The target is a transcriptional repressor from Chloroflexota.

Target sequence: MSCEATTIAIVKNTGHRMTPQRLLILSAIRHANGHVTVSQIGSRVRESYPTIDVSTVYRNLTTLRDLRLVSETRIDGGESQYEWIDQDKHHHIICRNCSAIVQIDDTYLESLAQSLMKDYDFTLDTDHFTIHGVCATCLK

Starting minibinder: NKKKRRRAARDLLEVIQFLFNVVDEEKEKKEKGTSDKKELKKIEKKLKKAKKKAKKYLKKFEKNSEDKELISELIELMDEAIETVDELLDLN

The two are predicted to dock like this:
Amino acid sequence: MSCEATTIAIVKNTGHRMTPQRLLILSAIRHANGHVTVSQIGSRVRESYPTIDVSTVYRNLTTLRDLRLVSETRIDGGESQYEWIDQDKHHHIICRNCSAIVQIDDTYLESLAQSLMKDYDFTLDTDHFTIHGVCATCLK
Amino acid sequence: NKKKRRRAARDLLEVIQFLFNVVDEEKEKKEKGTSDKKELKKIEKKLKKAKKKAKKYLKKFEKNSEDKELISELIELMDEAIETVDELLDLN
């Protein structure tokens, strides 16, 4: 018996059915090294499912993002990029000048989440955060 | 040989996707009272056949390959779809 928290179990618990198309899309993202674009996801999925269209890829990405299985990072002037959300939470800072992406420690957001709950009665969604700024190299 | 495996896998994935769509359609029909037991039994038979074919393909892939992982997950999904059909067949 599988004791693993699997992607299939997560999708099933939210009332969604995991399908071959959705599994292929998720697999393409999960096995990527880093961030991937919609175009790259589509190309990988079409190797196994050549009749899939772009709208199906977008629809599945929206569902997977809403389920917190993938994260979306929007970079100005570019196509959205997607990354698999490891069950260990992580967050990113992005330089708006050179598009460098750096993963940051979860502890930076823990204090913020506590303050927002205390001061504003607001629950911060800390599954995935993207913060934009300028890196030291670009400030030179 | 790699080309033949890839084509066979593509065909299998399309069949499985189609069967899942039909299961979802029959589930909706059951809520409306228009579900067809004969069609459900036909779908179940096709799911079991697709599962057998997938298990056969699973033996042909190298261990720890991405393709083997995918096929194994699809087999699990087909088991769940079969359970859904059995559940629909048992409802009056």

Every structure and binding outcome here is a computer prediction, and none has been measured.

## Variant 1: Ala9 and Ala81

The binder's first mutations are p.Ala9Val in helix 1 and p.Ala81Leu in helix 3. Ala9 has no steady target contact, and Ala81 only grazes the target's Arg17. The pair is predicted to boost binding and becomes the incumbent, the best design so far. Val9 brushes target Ser48, Leu81 finds no steady partner, and binder Leu77 now rests on target Pro20. The benefit may be indirect, since the new side chains touch so little.

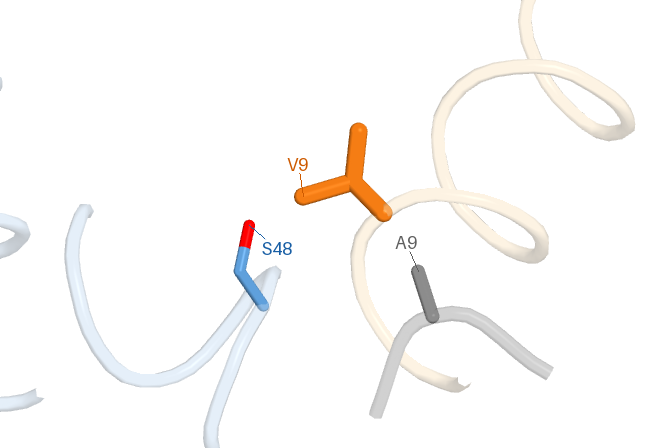
The p.Ala9Val site near target Ser48, with the old side chain gray, the new one orange and the target blue. Dashes in these pictures mark polar contacts in a single prediction; the text follows the consensus of the predictions, so the two can differ.

## Variant 2: Glu66 and Leu74

Two helix 3 mutations follow, p.Glu66Asp and p.Leu74Ala. Glu66 lies against target His31 and forms a salt bridge with target Arg44, while Leu74 meets target Leu23. Computed binding goes down, and the binder has no reliable placement. Both side chains are shorter, so lost reach or lost hydrophobic surface could be responsible.

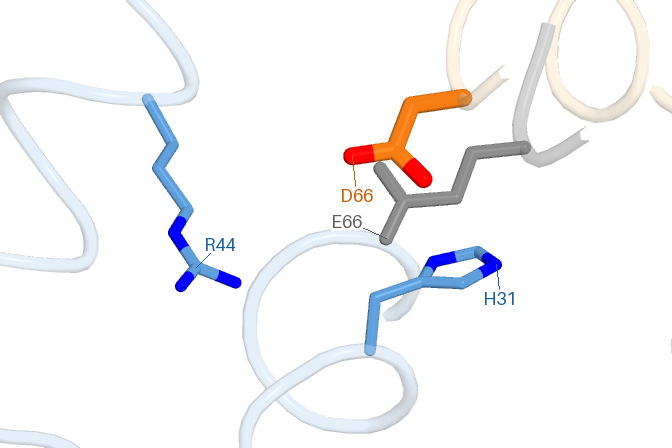
The p.Glu66Asp site with target His31 and Arg44.

## Variant 3: Leu13 and Phe20

In helix 1, p.Leu13Asn replaces a leucine touching target Leu24 and Ser48, and p.Phe20Gly removes a ring lying across target Arg17, Thr19 and Pro20. The modelled interface deteriorates sharply, leaving no trustworthy pose. Asparagine probably suits the leucine's partly greasy site poorly, and glycine offers no side chain and tends to loosen helices.

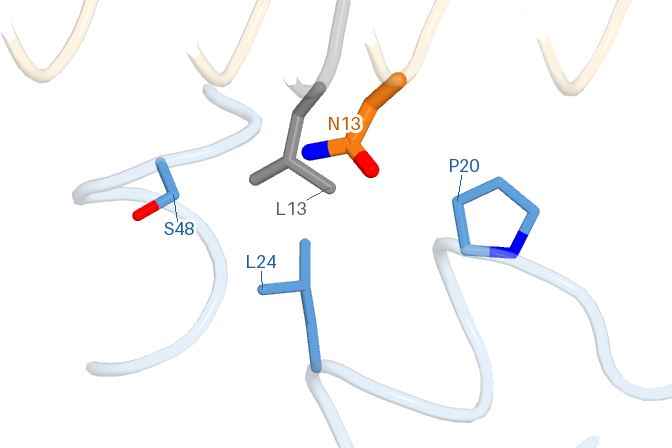
The p.Leu13Asn site beside target Pro20, Leu24 and Ser48.

## Variant 4: Glu76 and Glu80

The mutations p.Glu76Arg and p.Glu80Lys reverse two charges on helix 3. Glu76 rests on target Ile8, and Glu80 skims target Ile8 and Lys12. The change is computed to be unfavorable, and the docking becomes uncertain. Repulsion from the target's positive Lys12 is a plausible cause.

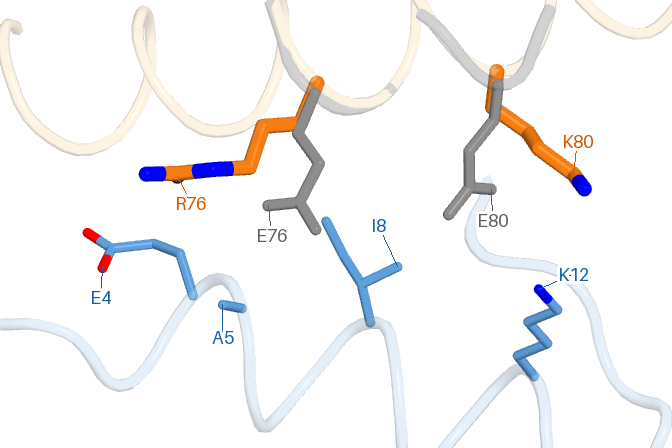
The p.Glu76Arg and p.Glu80Lys sites facing target Glu4, Ala5, Ile8 and Lys12.

## Variant 5: Arg10 and Glu80

Here p.Arg10Phe joins p.Glu80Gln. Both old residues make only glancing contacts, Arg10 with target Glu47 and Ser48, Glu80 with target Ile8 and Lys12. Computed binding holds steady, and the incumbent stays. Phe10 spreads over target Ser48, Tyr49 and Pro50, while Gln80 remains peripheral. Extra contact evidently need not bring a predicted gain.

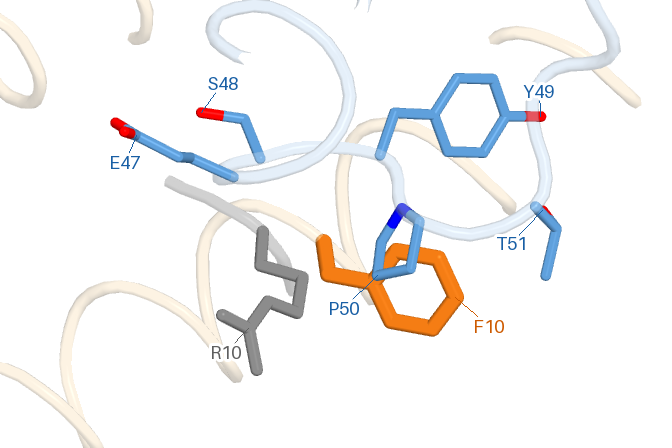
The p.Arg10Phe site along target Glu47 to Thr51.

## Variant 6: Glu73 and Glu76

Small hydroxyl side chains enter helix 3 through p.Glu73Ser and p.Glu76Thr. Glu73 touches target Leu23 and pairs with target Arg30, while Glu76 leans on target Ile8. The modelled interface improves, and both mutations are kept.

Ser73 lightly touches target Glu4, Ile8 and Leu23, and Thr76 has no steady contact. In helix 1, Glu14 regains a hydrogen bond to target Thr51, and Gln17 one to the backbone of target Gln21. Removing negative charge near the target's Glu4 and hydrophobic Ile8 may outweigh the lost salt bridge.

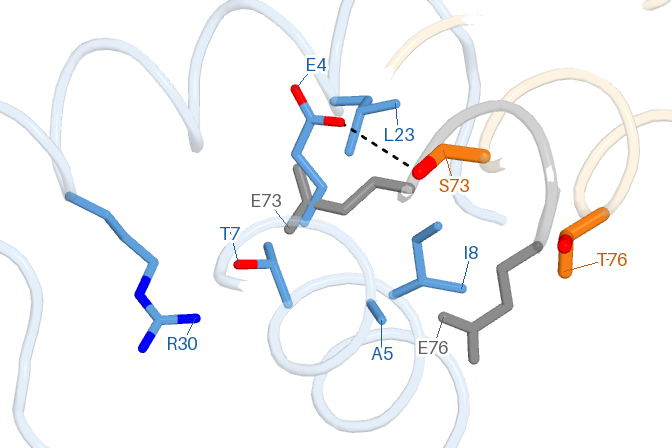
The p.Glu73Ser and p.Glu76Thr sites with target Glu4, Ile8, Leu23 and Arg30.

## Variant 7: Ile16 and Phe20

Next come p.Ile16Val and p.Phe20Tyr in helix 1. Both old residues sit against target Pro20, and Phe20 also covers target Arg17 and Thr19. This combination is predicted to diminish binding. The same contacts persist, and Tyr20 adds a hydrogen bond to target Arg17, but binder Glu14 and Gln17 lose theirs and Leu77 leaves target Ile8. A local gain may be costing fit elsewhere.

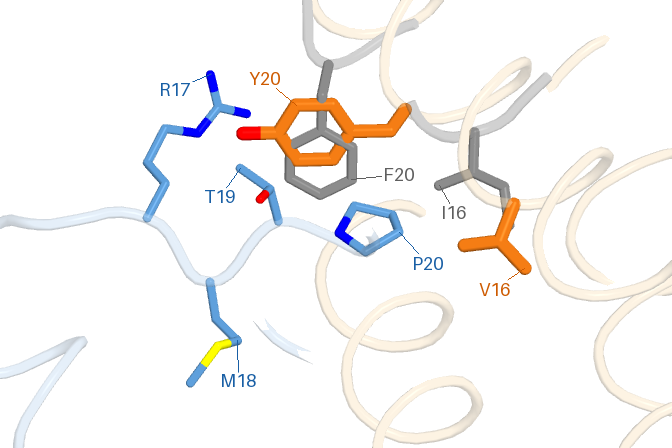
The p.Phe20Tyr and p.Ile16Val sites around target Arg17, Thr19 and Pro20.

## Variant 8: Leu13 and Glu14

This variant combines p.Leu13Val and p.Glu14Leu. Leu13 contacts target Leu24, Ser48 and Tyr49, while Glu14 lies on target Tyr49 and hydrogen-bonds to target Thr51. Predicted binding barely moves, so neither is adopted. Both new residues touch only target Tyr49, suggesting that a smaller hydrophobe suffices at binder position 13 and that Glu14's hydrogen bond is dispensable.

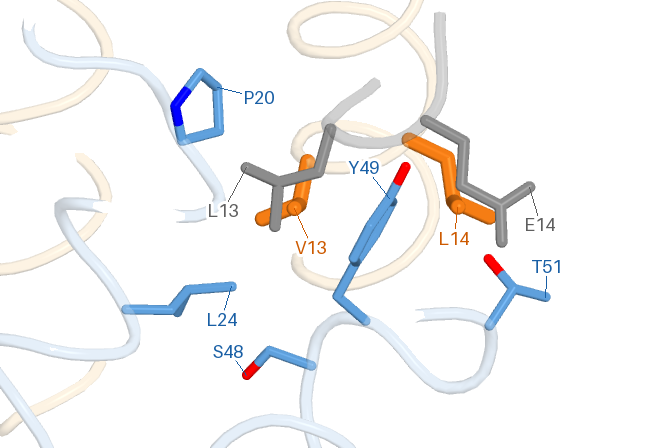
The p.Leu13Val and p.Glu14Leu sites near target Leu24, Ser48, Tyr49 and Thr51.

## Variant 9: Leu70 and Ser73

In helix 3, p.Leu70Glu replaces a leucine resting on target Leu24, and p.Ser73Gly trims a serine that skims target Glu4, Ile8 and Leu23. Computed binding goes down. Glu70 gains a hydrogen bond to target Ser27 and a salt bridge to target Arg44, yet binder Ile16 loses target Pro20 and Glu14 loses its contacts. A charge against the target's Leu24 may be costly, as may glycine within a helix.

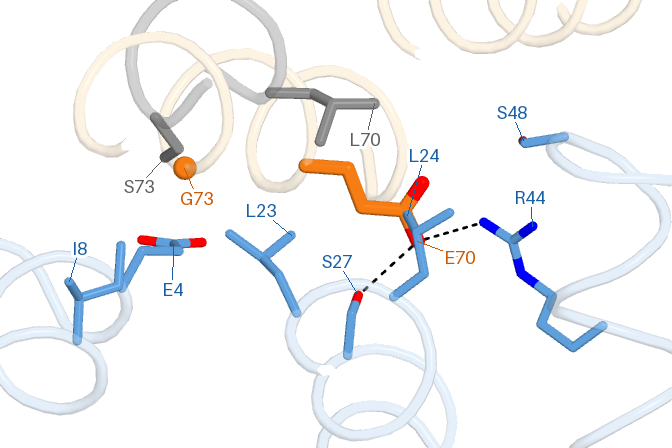
The p.Leu70Glu and p.Ser73Gly sites with target Leu23, Leu24, Ser27 and Arg44.

## Variant 10: Glu14 and Leu77

The mutation p.Glu14Asp shortens a residue that reaches target Tyr49 and Thr51. With it, p.Leu77Phe enlarges a helix 3 residue nestled among target Ile8, Met18, Thr19, Pro20 and Leu23. The pair is computed to be strongly unfavorable. Asp14 hardly reaches target Tyr49, Phe77 loses target Ile8, and binder Lys27 comes near the like-charged target Arg17. Since Glu14 was replaceable earlier, an ill-fitting ring is the likelier culprit.

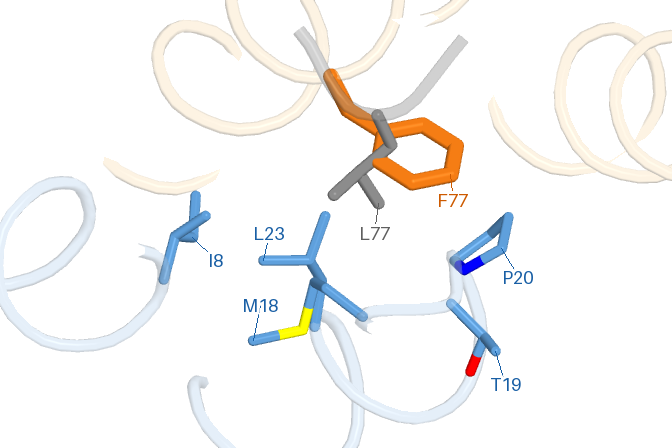
The p.Leu77Phe site among target Ile8, Met18, Thr19, Pro20 and Leu23.

## Variant 11: Gln17 and Leu77

Now p.Gln17Leu accompanies p.Leu77Met. Gln17 touches target Pro20, Gln21 and Tyr49 and hydrogen-bonds to the Gln21 backbone, while Leu77 fills the hollow between target Ile8 and Pro20. Computed binding falls steeply. Leu17 keeps the packing but cannot make that hydrogen bond, and Met77, like phenylalanine, misses target Ile8. The hollow may prefer leucine's shape, though either mutation could be responsible.

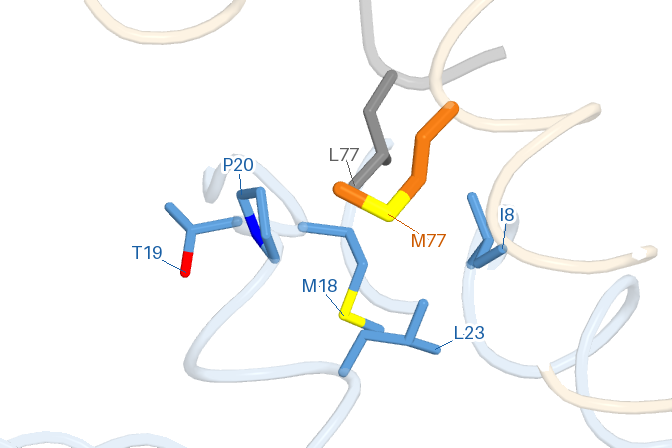
The p.Leu77Met site with target Ile8, Met18, Thr19, Pro20 and Leu23.

## Variant 12: Phe20 and Leu70

With p.Phe20His and p.Leu70Asp, the binder exchanges the ring over target Arg17, Thr19 and Pro20 and the leucine against target Leu24. The modelled interface deteriorates badly, and no dependable pose emerges. An acid beside the target's Leu24 is again suspect, although histidine's share is unknown.

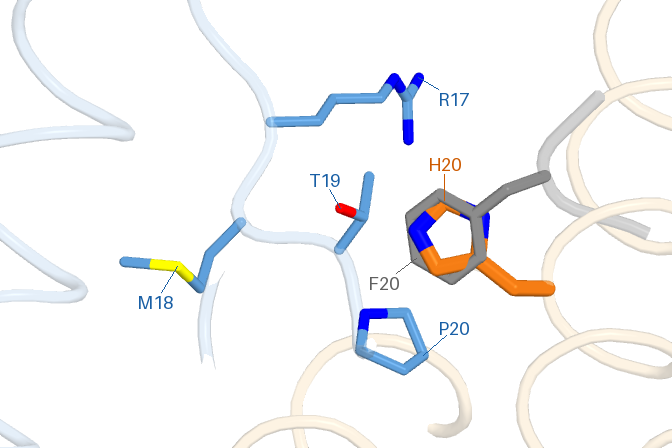
The p.Phe20His site by target Arg17, Met18, Thr19 and Pro20.

## Variant 13: Phe20 and Ser72

The mutation p.Phe20Tyr returns, this time with p.Ser72Lys. Phe20 covers target Arg17, Thr19 and Pro20, whereas Ser72 in helix 3 has no steady partner. The variant is predicted to diminish binding. Tyr20 keeps the ring's contacts and Lys72 makes none that last, while binder Leu77 slips off target Ile8 and Thr19. With both tyrosine variants behaving alike, the added hydroxyl probably disturbs how the binder sits.

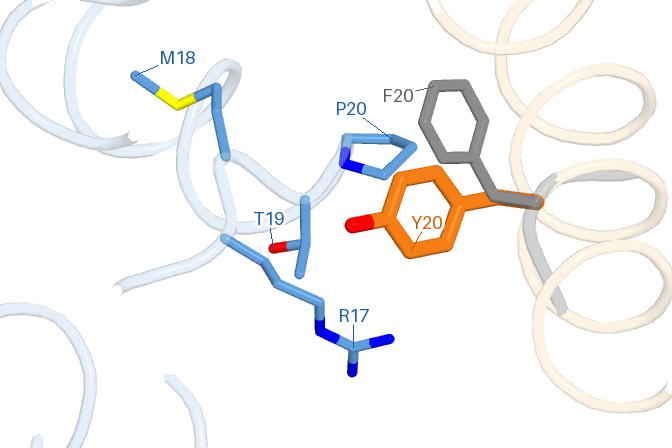
The p.Phe20Tyr site near target Arg17 to Pro20, with the old binder laid onto the new pose.

## Variant 14: Gln17 and Leu77

This time the mutations are p.Gln17Phe and p.Leu77Glu. Gln17 lies on target Pro20, Gln21 and Tyr49, and Leu77 occupies the hollow lined by target Ile8, Met18 and Leu23. Computed binding plunges, with no convincing placement. Burying a carboxylate in that hydrophobic site is probably expensive, and Phe17 may add crowding.

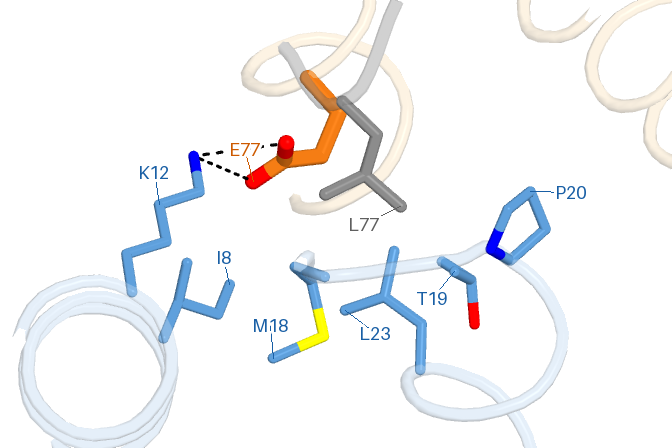
The p.Leu77Glu site with target Ile8, Lys12, Met18, Pro20 and Leu23.

## Variant 15: Arg6 and Phe20

Helix 1 receives p.Arg6Lys and p.Phe20Gln. Arg6 just brushes target Glu47, and Phe20 lies over target Arg17, Thr19 and Pro20. The pair is computed to be favorable and enters the incumbent.

Lys6 forms a salt bridge with target Glu47. Gln20 still touches target Arg17 and Thr19 and hydrogen-bonds to the backbone of target Met18. Binder Leu13 now reaches target Pro20, though Glu14 and Gln17 give up their hydrogen bonds. A flexible, neutral amide may suit the target loop's exposed backbone better than a ring, but Lys6 could equally contribute.

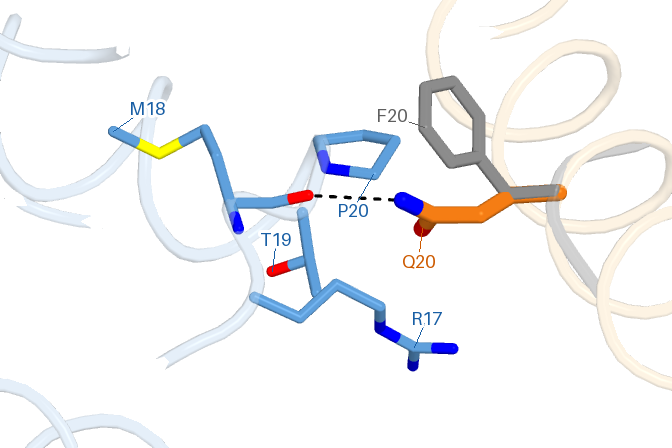
The p.Phe20Gln site along target Arg17 to Pro20, with the old binder laid onto the new pose.

## Variant 16: Glu69, Leu70 and Thr76

Helix 3 takes p.Glu69Asp, p.Leu70Tyr and p.Thr76Val together. Glu69 pairs with target Arg30 and hydrogen-bonds to target His31, close to the like-charged target Glu4. Leu70 touches target Leu23, Leu24 and Ser27, and Thr76 meets target Ile8. Computed binding goes up, and all three carry forward.

Asp69 keeps the bond to target His31 but loses the salt bridge. Tyr70 packs against both target leucines and hydrogen-bonds to the backbone of target Pro20, while Val76 covers target Ala5 and Ile8. Nonpolar surface over a nonpolar patch, plus a backbone hydrogen bond, plausibly explains the gain.

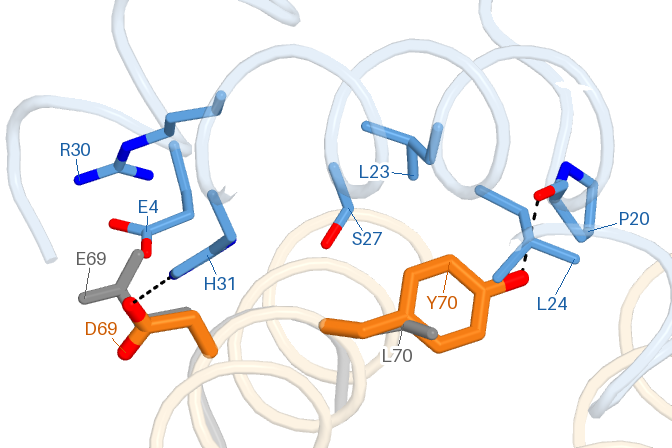
The p.Glu69Asp and p.Leu70Tyr sites with target Pro20, Leu23, Leu24, Arg30 and His31.

## Variant 17: Leu13 and Gln20

The mutation p.Leu13Ala cuts back a side chain touching target Pro20 and Tyr49, and p.Gln20Lys replaces the amide bonded to the backbone of target Met18. They are predicted to diminish binding severely, and the pose becomes unreliable. Alanine may be too small where valine sufficed, and lysine may be repelled by target Arg17.

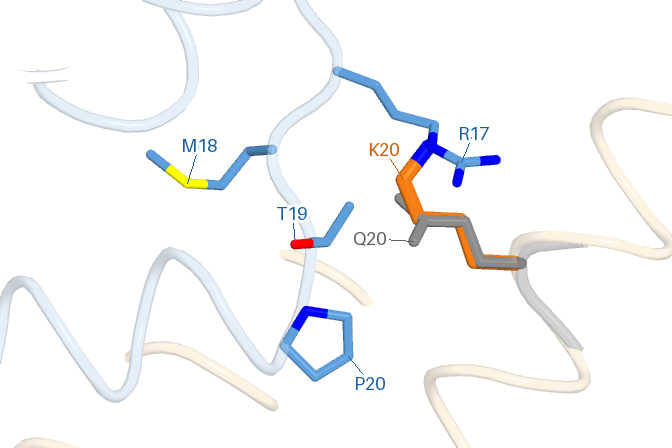
The p.Gln20Lys site near target Arg17 to Pro20, with the variant laid onto the earlier design's pose.

## Variant 18: Asp24 and Asp69

Here p.Asp24Tyr alters helix 1's salt bridge to target Arg17, and p.Asp69Lys replaces the hydrogen-bond partner of target His31. Computed binding is essentially unchanged, and the incumbent stands. Tyr24 lies against target Arg17, Lys69 has no steady contact, and binder Glu80 pairs with target Lys12. The lost polar interactions appear expendable or compensated.

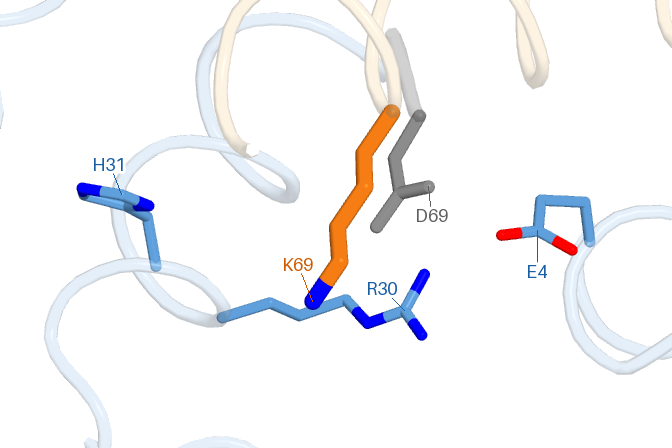
The p.Asp69Lys site with target Glu4, Arg30 and His31.

## Variant 19: Ser35 and Lys41

The mutations p.Ser35His, in a binder loop, and p.Lys41Arg, in helix 2, replace residues with no steady target contact. The modelled interface is neither better nor worse, and they are not retained. Both new side chains also stay clear of the target, which probably explains the indifference.

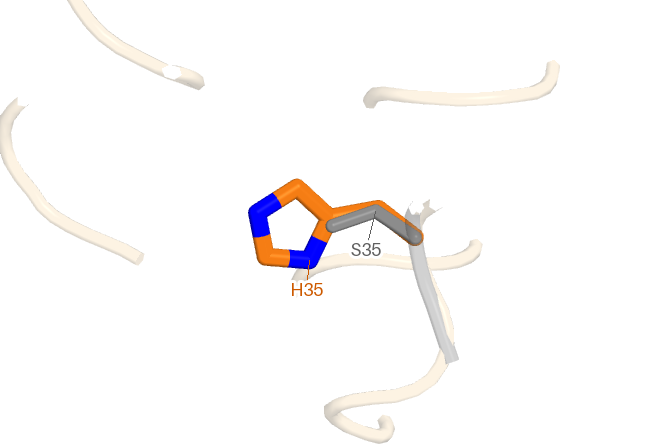
The p.Ser35His site, with no target residue near enough to draw.

## What the predictions favor

The best design is variant 16, with a confidently modelled interface and predicted binding far above the start. It carries p.Arg6Lys, p.Ala9Val, p.Phe20Gln, p.Glu69Asp, p.Leu70Tyr, p.Glu73Ser, p.Glu76Val and p.Ala81Leu.

Final minibinder: NKKKRKRAVRDLLEVIQFLQNVVDEEKEKKEKGTSDKKELKKIEKKLKKAKKKAKKYLKKFEKNSEDKDYISSLIVLMDELIETVDELLDLN

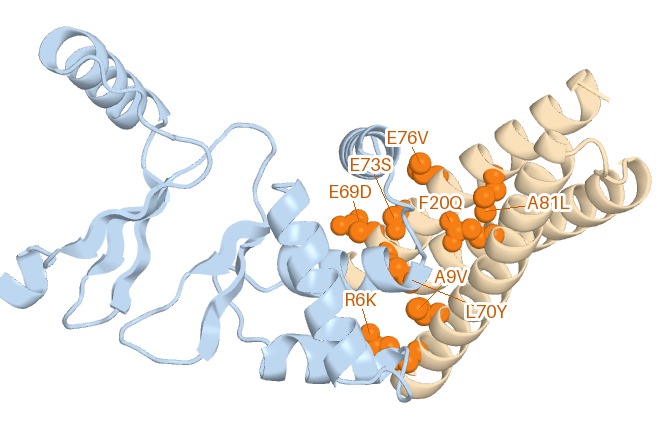
The final complex, with the target pale blue, the binder pale orange and side chains that differ from the start as orange spheres.

Because mutations always came in groups, each positional preference is an inference. The predictions favor binder helices 1 and 3 closing around the target's Pro20 and the hydrophobic surface of its Ile8, Leu23 and Leu24. On the binder, that means leucine at 74 and 77, leucine or valine at 13, isoleucine at 16, tyrosine at 70, valine at 76 and a small serine at 73. Glutamine is worth keeping at 17, although it was only ever replaced together with Leu77.

Around this core, they favor binder Gln20 and Tyr70 bonding to the target backbone, Lys6 facing target Glu47, and Glu66 reaching target Arg44. Binder positions 10, 14, 24 and 69 look more tolerant.

The changes to avoid in the binder are acids at 70 or 77, other replacements for Leu77, asparagine or alanine at 13, glycine in the contacting helices, tyrosine or histidine at 20, and positive charge near the target's Lys12 or Arg17. New hydrogen bonds and salt bridges appear in gains and losses alike, so the predictions favor judging each by how the whole interface fits around it.